# Mutating a minibinder against a ChrR-like cupin domain

A serine on a β-strand sat at the centre of the binding site on the target, a bacterial ChrR-like cupin domain-containing protein. Flanked by two histidines, it paired its backbone with the second strand of a 92-residue minibinder. All structures and binding outcomes here were computed, with no measured affinities behind them.

Target sequence: MRMEPTPKFMAVNTSKIEWRDGAKLLGHPPGVQVKIIAEGSDEISERVDKLVKFPSGYVEPRHSHEYFHSTLVLEGEMHVAGKILRPGDYVYGGTEPHGPYHYPVGCMVYSAGRSKKMDQIHKREK

Starting binder: VEEIEDARMVIRPKDRPDWYLIIRVRIIFNPETGELEVLPANPDHGVLTDEEVEEVLRKAARAAIGERDSPEPVRKRIRVGGREFDVTVIWQ

Computed backbone of the complex, before any changes:
């Protein structure tokens, strides 16, 4: 299956999007819920824009992935790298290992993910 | 005729329980010949060698390809070079 082209323009009320199981859809550790806002490809990249909700007491283990994520905290707290991030705070994560993240009071974030296109992927250059 | 199957693979090395890797793959599979090729989306991860990742992905794809129509994540245990991996395959 191939990712569809990203719409050139969209506007949506995210309250109308259903929360879904992030482990089943995207491989998150169990207990994470997601709303997929925009997903698709363009000429140079693929994207997944989503809301992510972490329950109170959640721990997100250290991990690596292919997407670069720009993340904005919308609700609750994100504890990472000795910092406590609150609504309006931002974190950027690349493909190198990052985390762990702690969510003692829960958290909801907006995350904009981008990666290389699947059909243009070759072995890594040295 | 070849089939193209896209998936997310969540790789959990048993000897490193505090870390995991999520990687997208494209699997090119010929059901008539059994030939299978795996093309990783982004192999940069910083923890496992390129050879380990390639072999884990290939073995996981081989083990899971018969379940490519599953709407649920498929879990497989994979062994490479004396290391064991739990791999969850999420068909896209």
């Amino acid at each position: 299956m191939r990712m569809e082209p990203t719409p050139k323009f969209m506007a949506v009320n995210t309250s109308k999007i259903e929360w879904r199981d992030g482990a089943k859809l995207l491989g998150h550790p169990p207990g994470v819920q997601v709303k997929i806002i925009a997903e698709g490809s363009d000429e140079i990249s693929e994207r997944v824009d989503k809301l992510v909700k972490f329950p109170s007491g959640y721990v997100e283990p250290r991990h690596s992935h292919e997407y670069f994520h720009s993340t904005l905290v919308l609700e609750g707290e994100m504890h990472v790298a000795g910092k406590i991030l609150r609504p309006g705070d931002y974190v950027y994560g690349g493909t190198e290992p990052h985390g762990p993240y702690h969510y003692p009071v829960g958290c909801m974030v907006y995350s904009a993910g981008r990666s290389k296109k699947m059909d243009q992927i070759h072995k890594r250059e040295k | 005729v070849e089939e193209i199957e896209d998936a997310r693979m969540v790789i959990r090395p048993k000897d490193r329980p505090d870390w995991y890797l999520i990687i997208r793959v494209r699997i090119i599979f010929n059901p008539e010949t059994g030939e299978l090729e795996v093309l990783p989306a982004n192999p940069d991860h910083g923890v496992l060698t390129d050879e380990e990742v390639e072999e884990v992905l290939r073995k996981a794809a081989r083990a899971a390809i018969g379940e490519r129509d599953s709407p649920e994540p498929v879990r497989k245990r994979i062994r490479v070079g004396g290391r064991e991996f739990d791999v969850t395959v999420i068909w896209q």

Each step mutated the running best, initially the starting binder, and only predicted improvements were carried forward.

## Step 1: proline in place of Arg8

Arg8, on the binder's first strand, lay against target Leu26. Predicted binding by the proline variant trailed that of the running best. No reliable pose emerged, so its contacts could not be read. Proline lacks a backbone NH and may have disrupted the strand.

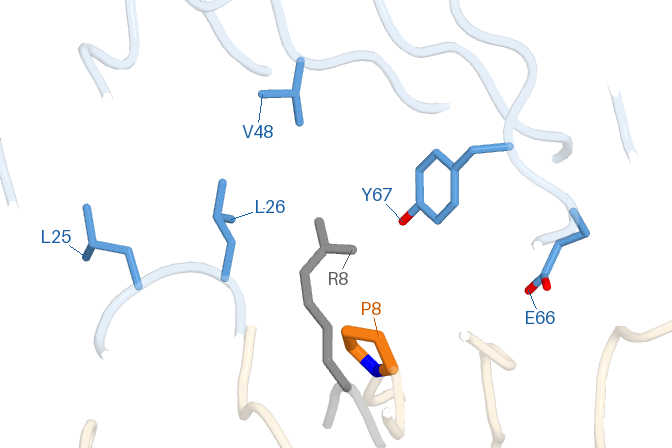
Proline (orange) in place of binder Arg8 (gray), with target residues including Leu26, Glu66 and Tyr67 in blue. Only one of the repeated predictions is pictured each time, with dashes for its possible hydrogen bonds; the text goes by what most predictions agree on, which may be fewer bonds.

## Step 2: proline in place of Arg26, glutamate in place of Asp44

Binder Arg26, on the second strand, rested on target Met118, while Asp44, in a binder loop, grazed target Thr95. The double mutant was modelled to be about as good a binder as the running best. The proline scarcely reached Met118, and the glutamate approached the like-charged target Glu96. New contacts, including a salt bridge from binder Glu2 to target Arg124, may have compensated.

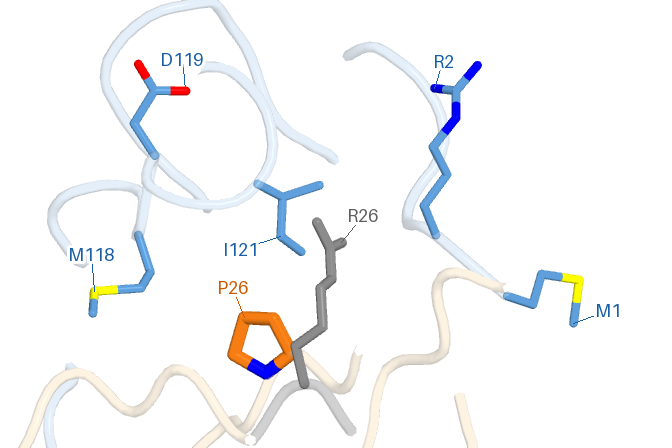
Proline in place of binder Arg26, with target Met118, Asp119 and Ile121.

## Step 3: phenylalanine in place of Trp19, glutamate in place of Asp50

Trp19, on the binder's second strand, covered target Arg62, His63 and the central Ser64, hydrogen-bonding to the serine. Binder Asp50, in a helix, had no lasting target contact. With both mutations, the predicted grip was tighter than before, and both were kept.

Phenylalanine gave up the hydrogen bond but covered the same residues plus target Pro97, while the glutamate made no stable contact. The smaller ring plausibly fitted better, although neither mutation was tested alone.

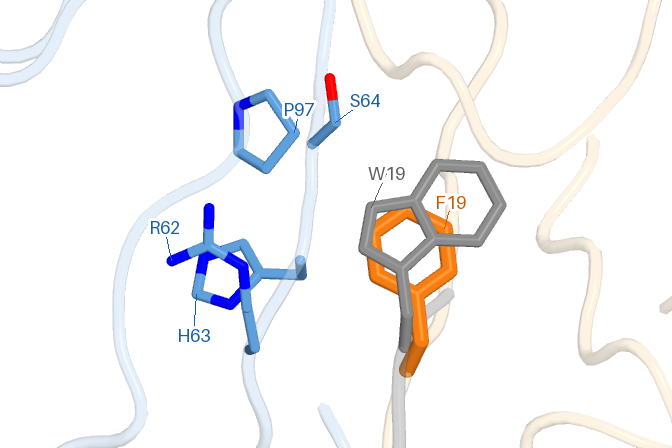
Phenylalanine in place of binder Trp19, with target Arg62, His63, Ser64 and Pro97.

## Step 4: asparagine in place of Ile22

Ile22, on the binder's second strand, touched target Gly27 and paired its backbone with target Ser64. When asparagine replaced it, computed binding went up, giving a new running best.

Asparagine preserved both contacts and added hydrogen bonds to the backbone of target Leu26 and Gly27. Binder Arg8 also gained a salt bridge to target Glu66. A small amide can satisfy exposed backbone groups as a hydrocarbon cannot, which probably explained the gain.

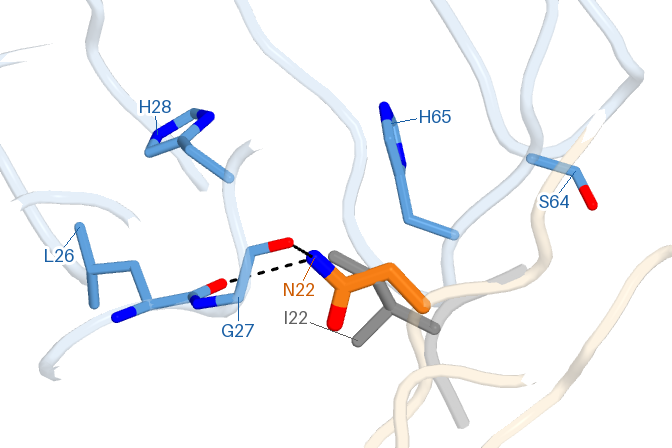
Asparagine in place of binder Ile22, with target Leu26, Gly27 and Ser64.

## Step 5: methionine in place of Ile28, leucine in place of Val47

Binder Ile28, on the second strand, leaned on target Arg124, and binder Val47, in a loop, brushed target Arg62. Together, the mutations left predicted binding about where it was. Neither new side chain held a target contact, suggesting that the old ones were dispensable or offset by gains elsewhere.

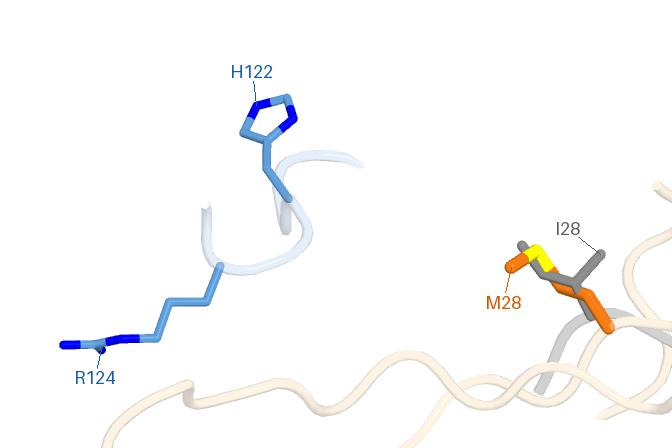
Methionine in place of binder Ile28, with target His122 and Arg124.

## Step 6: isoleucine in place of Asn22, leucine in place of Ala41

Binder Asn22 hydrogen-bonded to target Leu26 and Gly27, and Ala41, in a binder loop, touched target Glu66. Modelled binding by this variant fell short of the running best's. Leucine added packing against target Lys116, Met118 and Ile121, but the amide's hydrogen bonds and binder Arg8's salt bridge vanished. The extra packing apparently could not repay those losses.

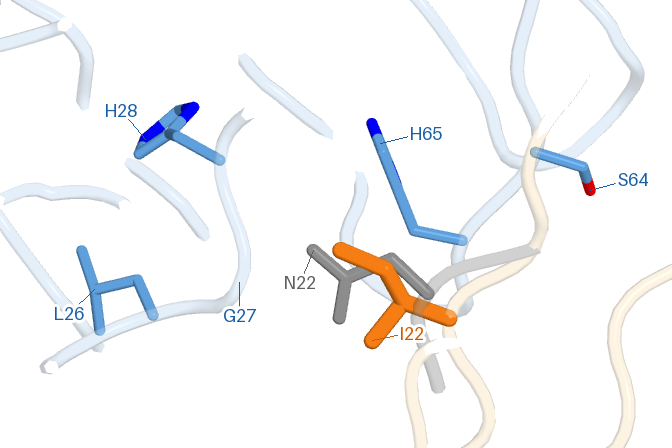
Isoleucine in place of binder Asn22, with target Leu26, Gly27 and Ser64.

## Step 7: tyrosine in place of both Asn22 and Ile90

Binder Asn22 held the target backbone at Leu26 and Gly27, while Ile90, on the binder's fifth strand, skimmed target Ala23 through Gly27. The double tyrosine variant was predicted to be a far worse binder than the running best.

Binder Tyr90 gained packing and hydrogen bonds along that stretch. Binder Tyr22 lost the amide's bonds and lay against target His65 and Tyr67, and binder Arg8 lost its hold on target Leu26 and Glu66. The ring was probably too bulky for position 22, though either mutation could have contributed.

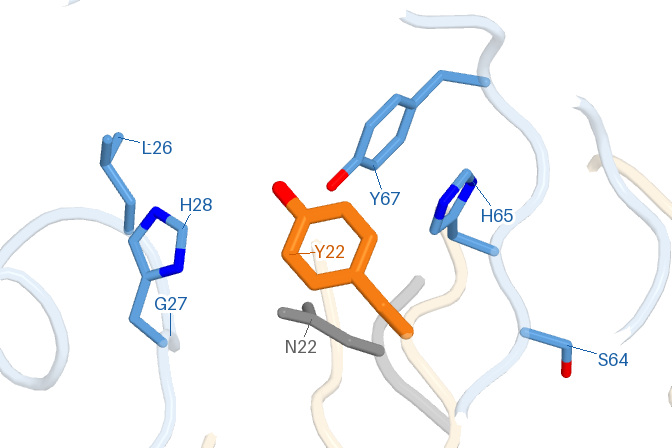
Tyrosine in place of binder Asn22, with target Gly27, His65 and Tyr67.

## Step 8: isoleucine in place of Asn22, lysine in place of Asp44

Binder Asn22 bonded to target Leu26 and Gly27. Binder Asp44 by now made a backbone hydrogen bond to target Ser64 and lay against target Pro97 and the like-charged Glu96. This variant's computed grip was looser than before. Despite its complementary charge, lysine found no steady partner, and isoleucine again forfeited the amide's bonds. Either loss could have mattered.

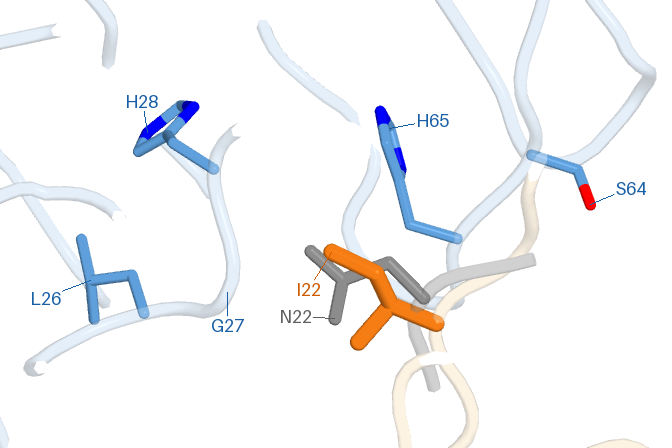
Isoleucine in place of binder Asn22, with target Leu26, Gly27 and His65.

## Step 9: serine in place of Asn42

Asn42, in a binder loop, had no persistent target contact. With serine there, predicted binding stayed essentially flat. Serine found no partner either, so this small polar side chain probably contributed little.

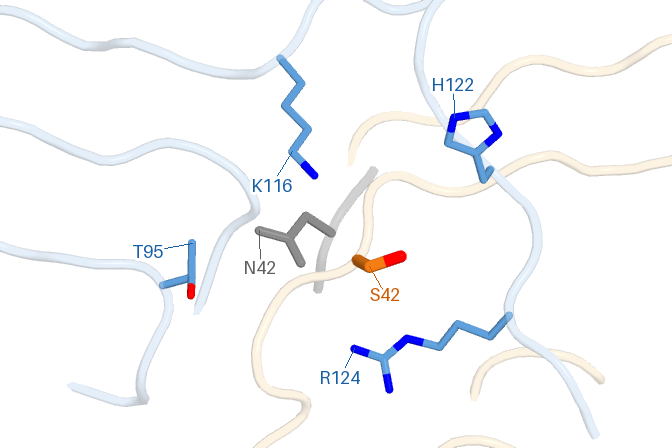
Serine in place of binder Asn42, with target Thr95, Lys116, His122 and Arg124.

## Step 10: aspartate in place of Glu5

Glu5, on the binder's first strand, did not steadily engage the target. Aspartate left modelled binding roughly unchanged. It kept the charge and altered no contacts, as expected of a conservative mutation outside the interface.

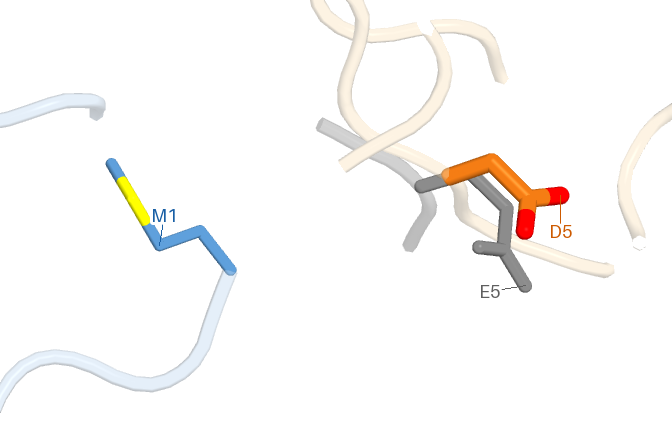
Aspartate in place of binder Glu5, with target Met1.

## Step 11: alanine in place of Pro43, lysine in place of Pro71

Both prolines sat in binder loops, Pro43 without a stable target contact and Pro71 just reaching target Lys24. Predicted binding by the double mutant surpassed that of the running best, and both mutations were carried forward.

Alanine settled against target His65, while lysine still only grazed Lys24. Binder Asp44 gained a backbone pairing with target Thr95, and binder Arg26 a salt bridge to target Asp119. Removing the ring at position 43 may have let the loop fit more closely, but that mutation was not isolated.

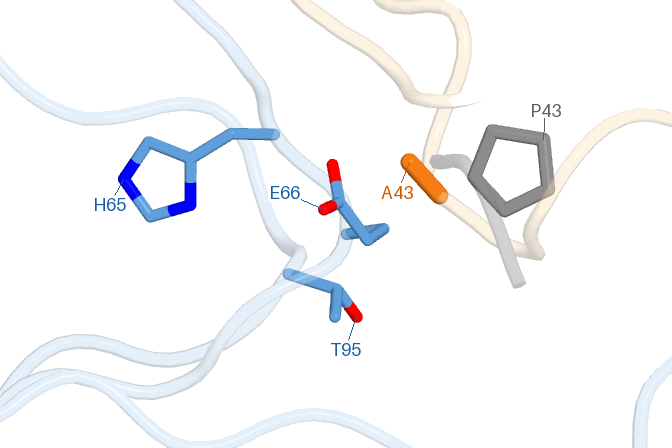
Alanine in place of binder Pro43, with target His65, Glu66 and Thr95.

## Step 12: histidine in place of Asn22

Binder Asn22 still bonded to both target Leu26 and Gly27. The histidine variant was computed to be a far worse binder than the running best. Histidine kept the Leu26 bond and the strand pairing, but left Gly27 and pressed on target His65. The links from binder Arg8 to target Glu66 and from binder Asp44 to target Thr95 also broke. Polarity alone seemed insufficient here without the amide's compact shape.

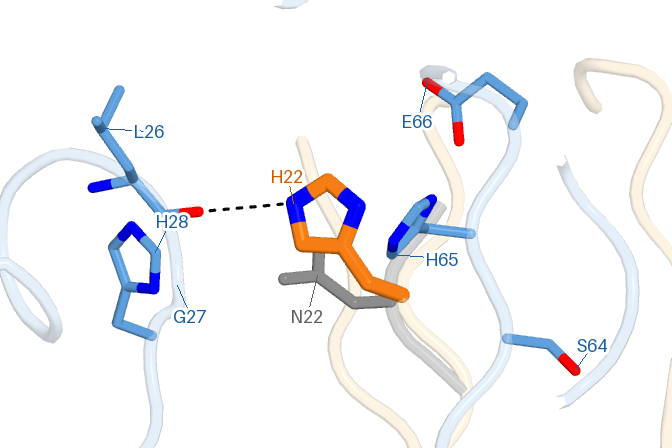
Histidine in place of binder Asn22, with target Leu26, Gly27 and His65.

## Step 13: threonine in place of Val10, leucine in place of Asp44

Val10, on the binder's first strand, touched target Gly27. Binder Asp44 contacted target Ser64, Thr95, Glu96 and Pro97. With both replaced, the predicted grip loosened.

Threonine hydrogen-bonded to the Gly27 backbone, and leucine kept the loop's backbone bonds while removing a like-charge pairing. However, both the leucine and binder Phe19 were out of contact with Pro97, and binder Arg26 lost its salt bridge. These losses may have outweighed the gains, with neither mutation clearly responsible.

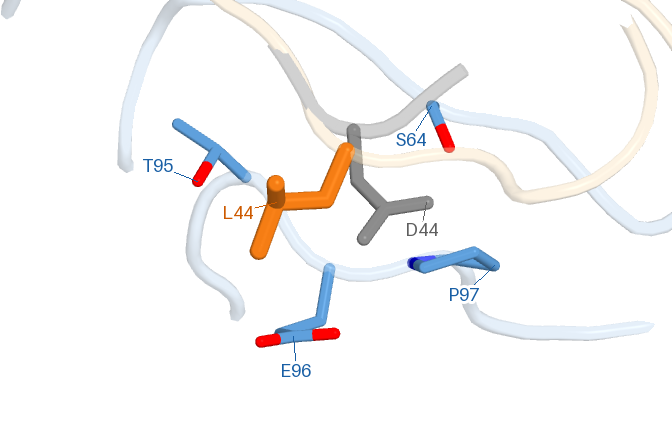
Leucine in place of binder Asp44, with target Ser64, Thr95, Glu96 and Pro97.

## Step 14: leucine in place of Asn22, valine in place of Ala43

Binder Asn22 engaged target Leu26 and Gly27, and binder Ala43 rested on target His65. When both mutations were applied, modelled binding went down sharply. Leucine lost the amide's bonds and met His65, while valine spread over target Ser64, His65 and Glu66. Crowding around His65 may have compounded the lost hydrogen bonds.

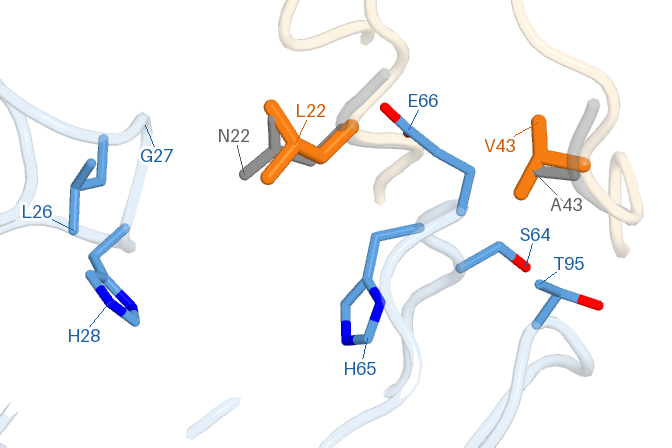
Leucine in place of binder Asn22 and valine in place of binder Ala43, with target Gly27, Ser64, His65 and Glu66.

## Step 15: glutamine in place of Ala43, valine in place of Ile90

Binder Ala43 touched target His65, and binder Ile90 lightly brushed target Ala23 through Gly27. The pair caused a large unfavorable shift in predicted binding.

Valine remained peripheral. Glutamine hydrogen-bonded to the backbone of target Glu66, but binder Arg24 lost its own backbone bond to that residue, and binder Ile23 came off His65. The longer side chain probably displaced the binder's second strand, though a cost from valine could not be excluded.

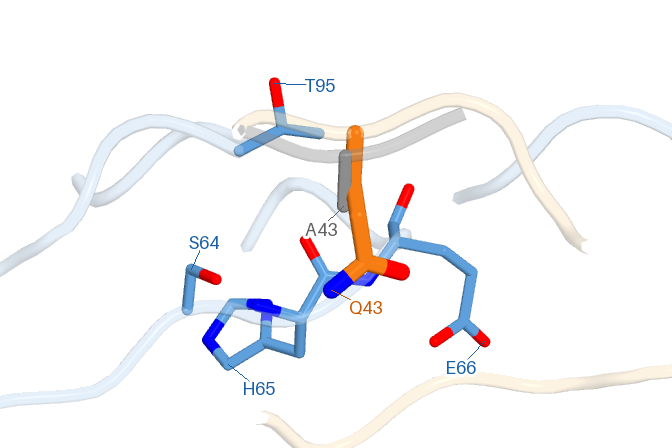
Glutamine in place of binder Ala43, with target Ser64, His65 and Glu66.

## Step 16: methionine in place of Ile23, asparagine in place of Glu72

Binder Ile23, on the second strand, lay against target His65, and Glu72, in a binder loop, formed a salt bridge with target Lys24. Computed binding by this variant resembled that of the running best. Methionine only grazed target Glu66, and asparagine hydrogen-bonded to Lys24. A new salt bridge from binder Glu37 to target Arg124 may have balanced the losses.

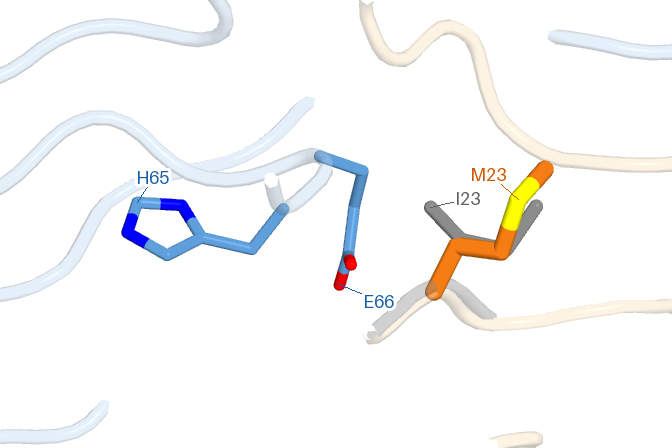
Methionine in place of binder Ile23, with target His65 and Glu66.

## Step 17: isoleucine in place of Pro17

Pro17, in a binder loop, made glancing contact with target Pro61. The isoleucine variant was predicted to bind about as well as the running best. Isoleucine made no lasting contact, suggesting a position at the margin of the site.

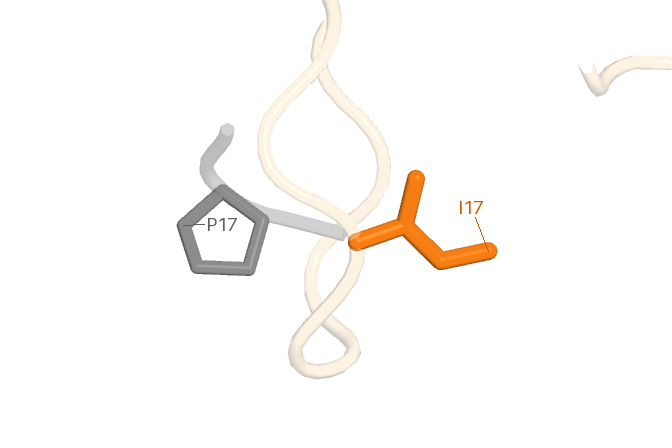
Isoleucine in place of binder Pro17, with the old binder overlaid on the new pose and no target residue near enough to draw.

## Step 18: histidine in place of Glu72

Binder Glu72 paired its charge with target Lys24. The histidine variant's modelled grip was not appreciably tighter or looser than before. Histidine hardly reached Lys24, so the salt bridge was probably worth little, as is common for ion pairs exposed to water.

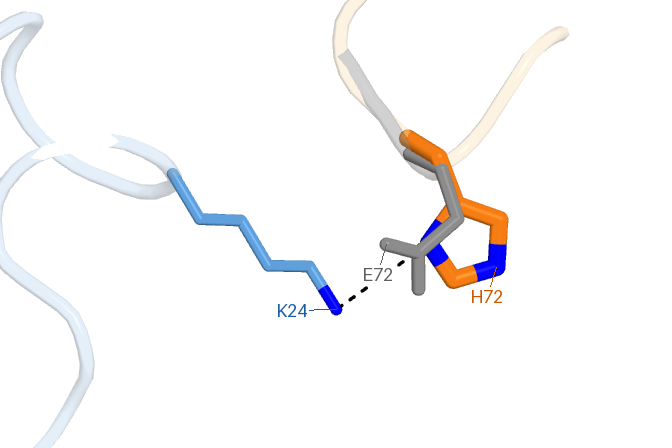
Histidine in place of binder Glu72, with target Lys24.

## The resulting design

The overall best came from step 11 and was predicted to bind far better than the starting binder, with a confidently modelled interface. It carried phenylalanine in place of Trp19, asparagine in place of Ile22, alanine in place of Pro43, glutamate in place of Asp50 and lysine in place of Pro71.

Final binder: VEEIEDARMVIRPKDRPDFYLNIRVRIIFNPETGELEVLPANADHGVLTEEEVEEVLRKAARAAIGERDSKEPVRKRIRVGGREFDVTVIWQ

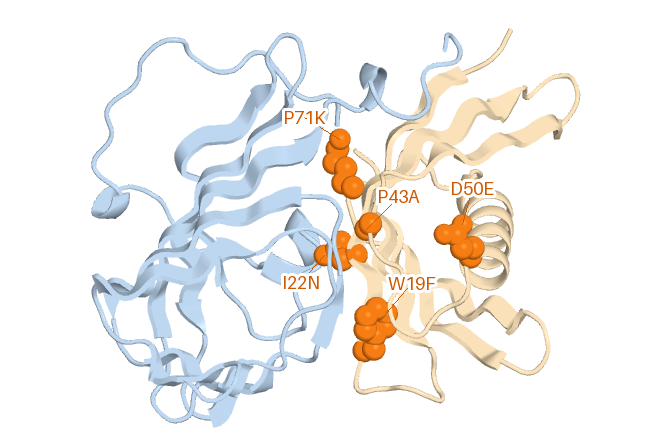
The whole final complex, with the target pale blue, the binder pale orange and side chains that differ from the start as orange spheres.

## What this target wanted from a binder

The predictions favored a binder strand paired through Tyr20 and Asn22 with the backbone of target Arg62 and Ser64. The clearest preference was for asparagine at binder position 22, whose compact amide also reached the backbone of target Leu26 and Gly27. Every variant that replaced it lost predicted binding, along with the salt bridge from binder Arg8 to target Glu66.

Less certainly, because these mutations came in pairs, the predictions favored phenylalanine at binder position 19, against target His63 and Pro97, and a small alanine at position 43, against target His65. The best design also kept Asp44, whose backbone anchored its loop, and arginines at positions 8, 24 and 26, opposite target Glu66, Glu46 and Asp119. Binder positions 5, 17, 42 and 72 tolerated the mutations tried.

The predictions argued against proline at binder position 8, hydrophobic or ring-shaped side chains at 22, and probably anything bulkier than alanine at 43. Added contacts did not improve predicted binding when they came at the expense of the hydrogen bonds around the central strand.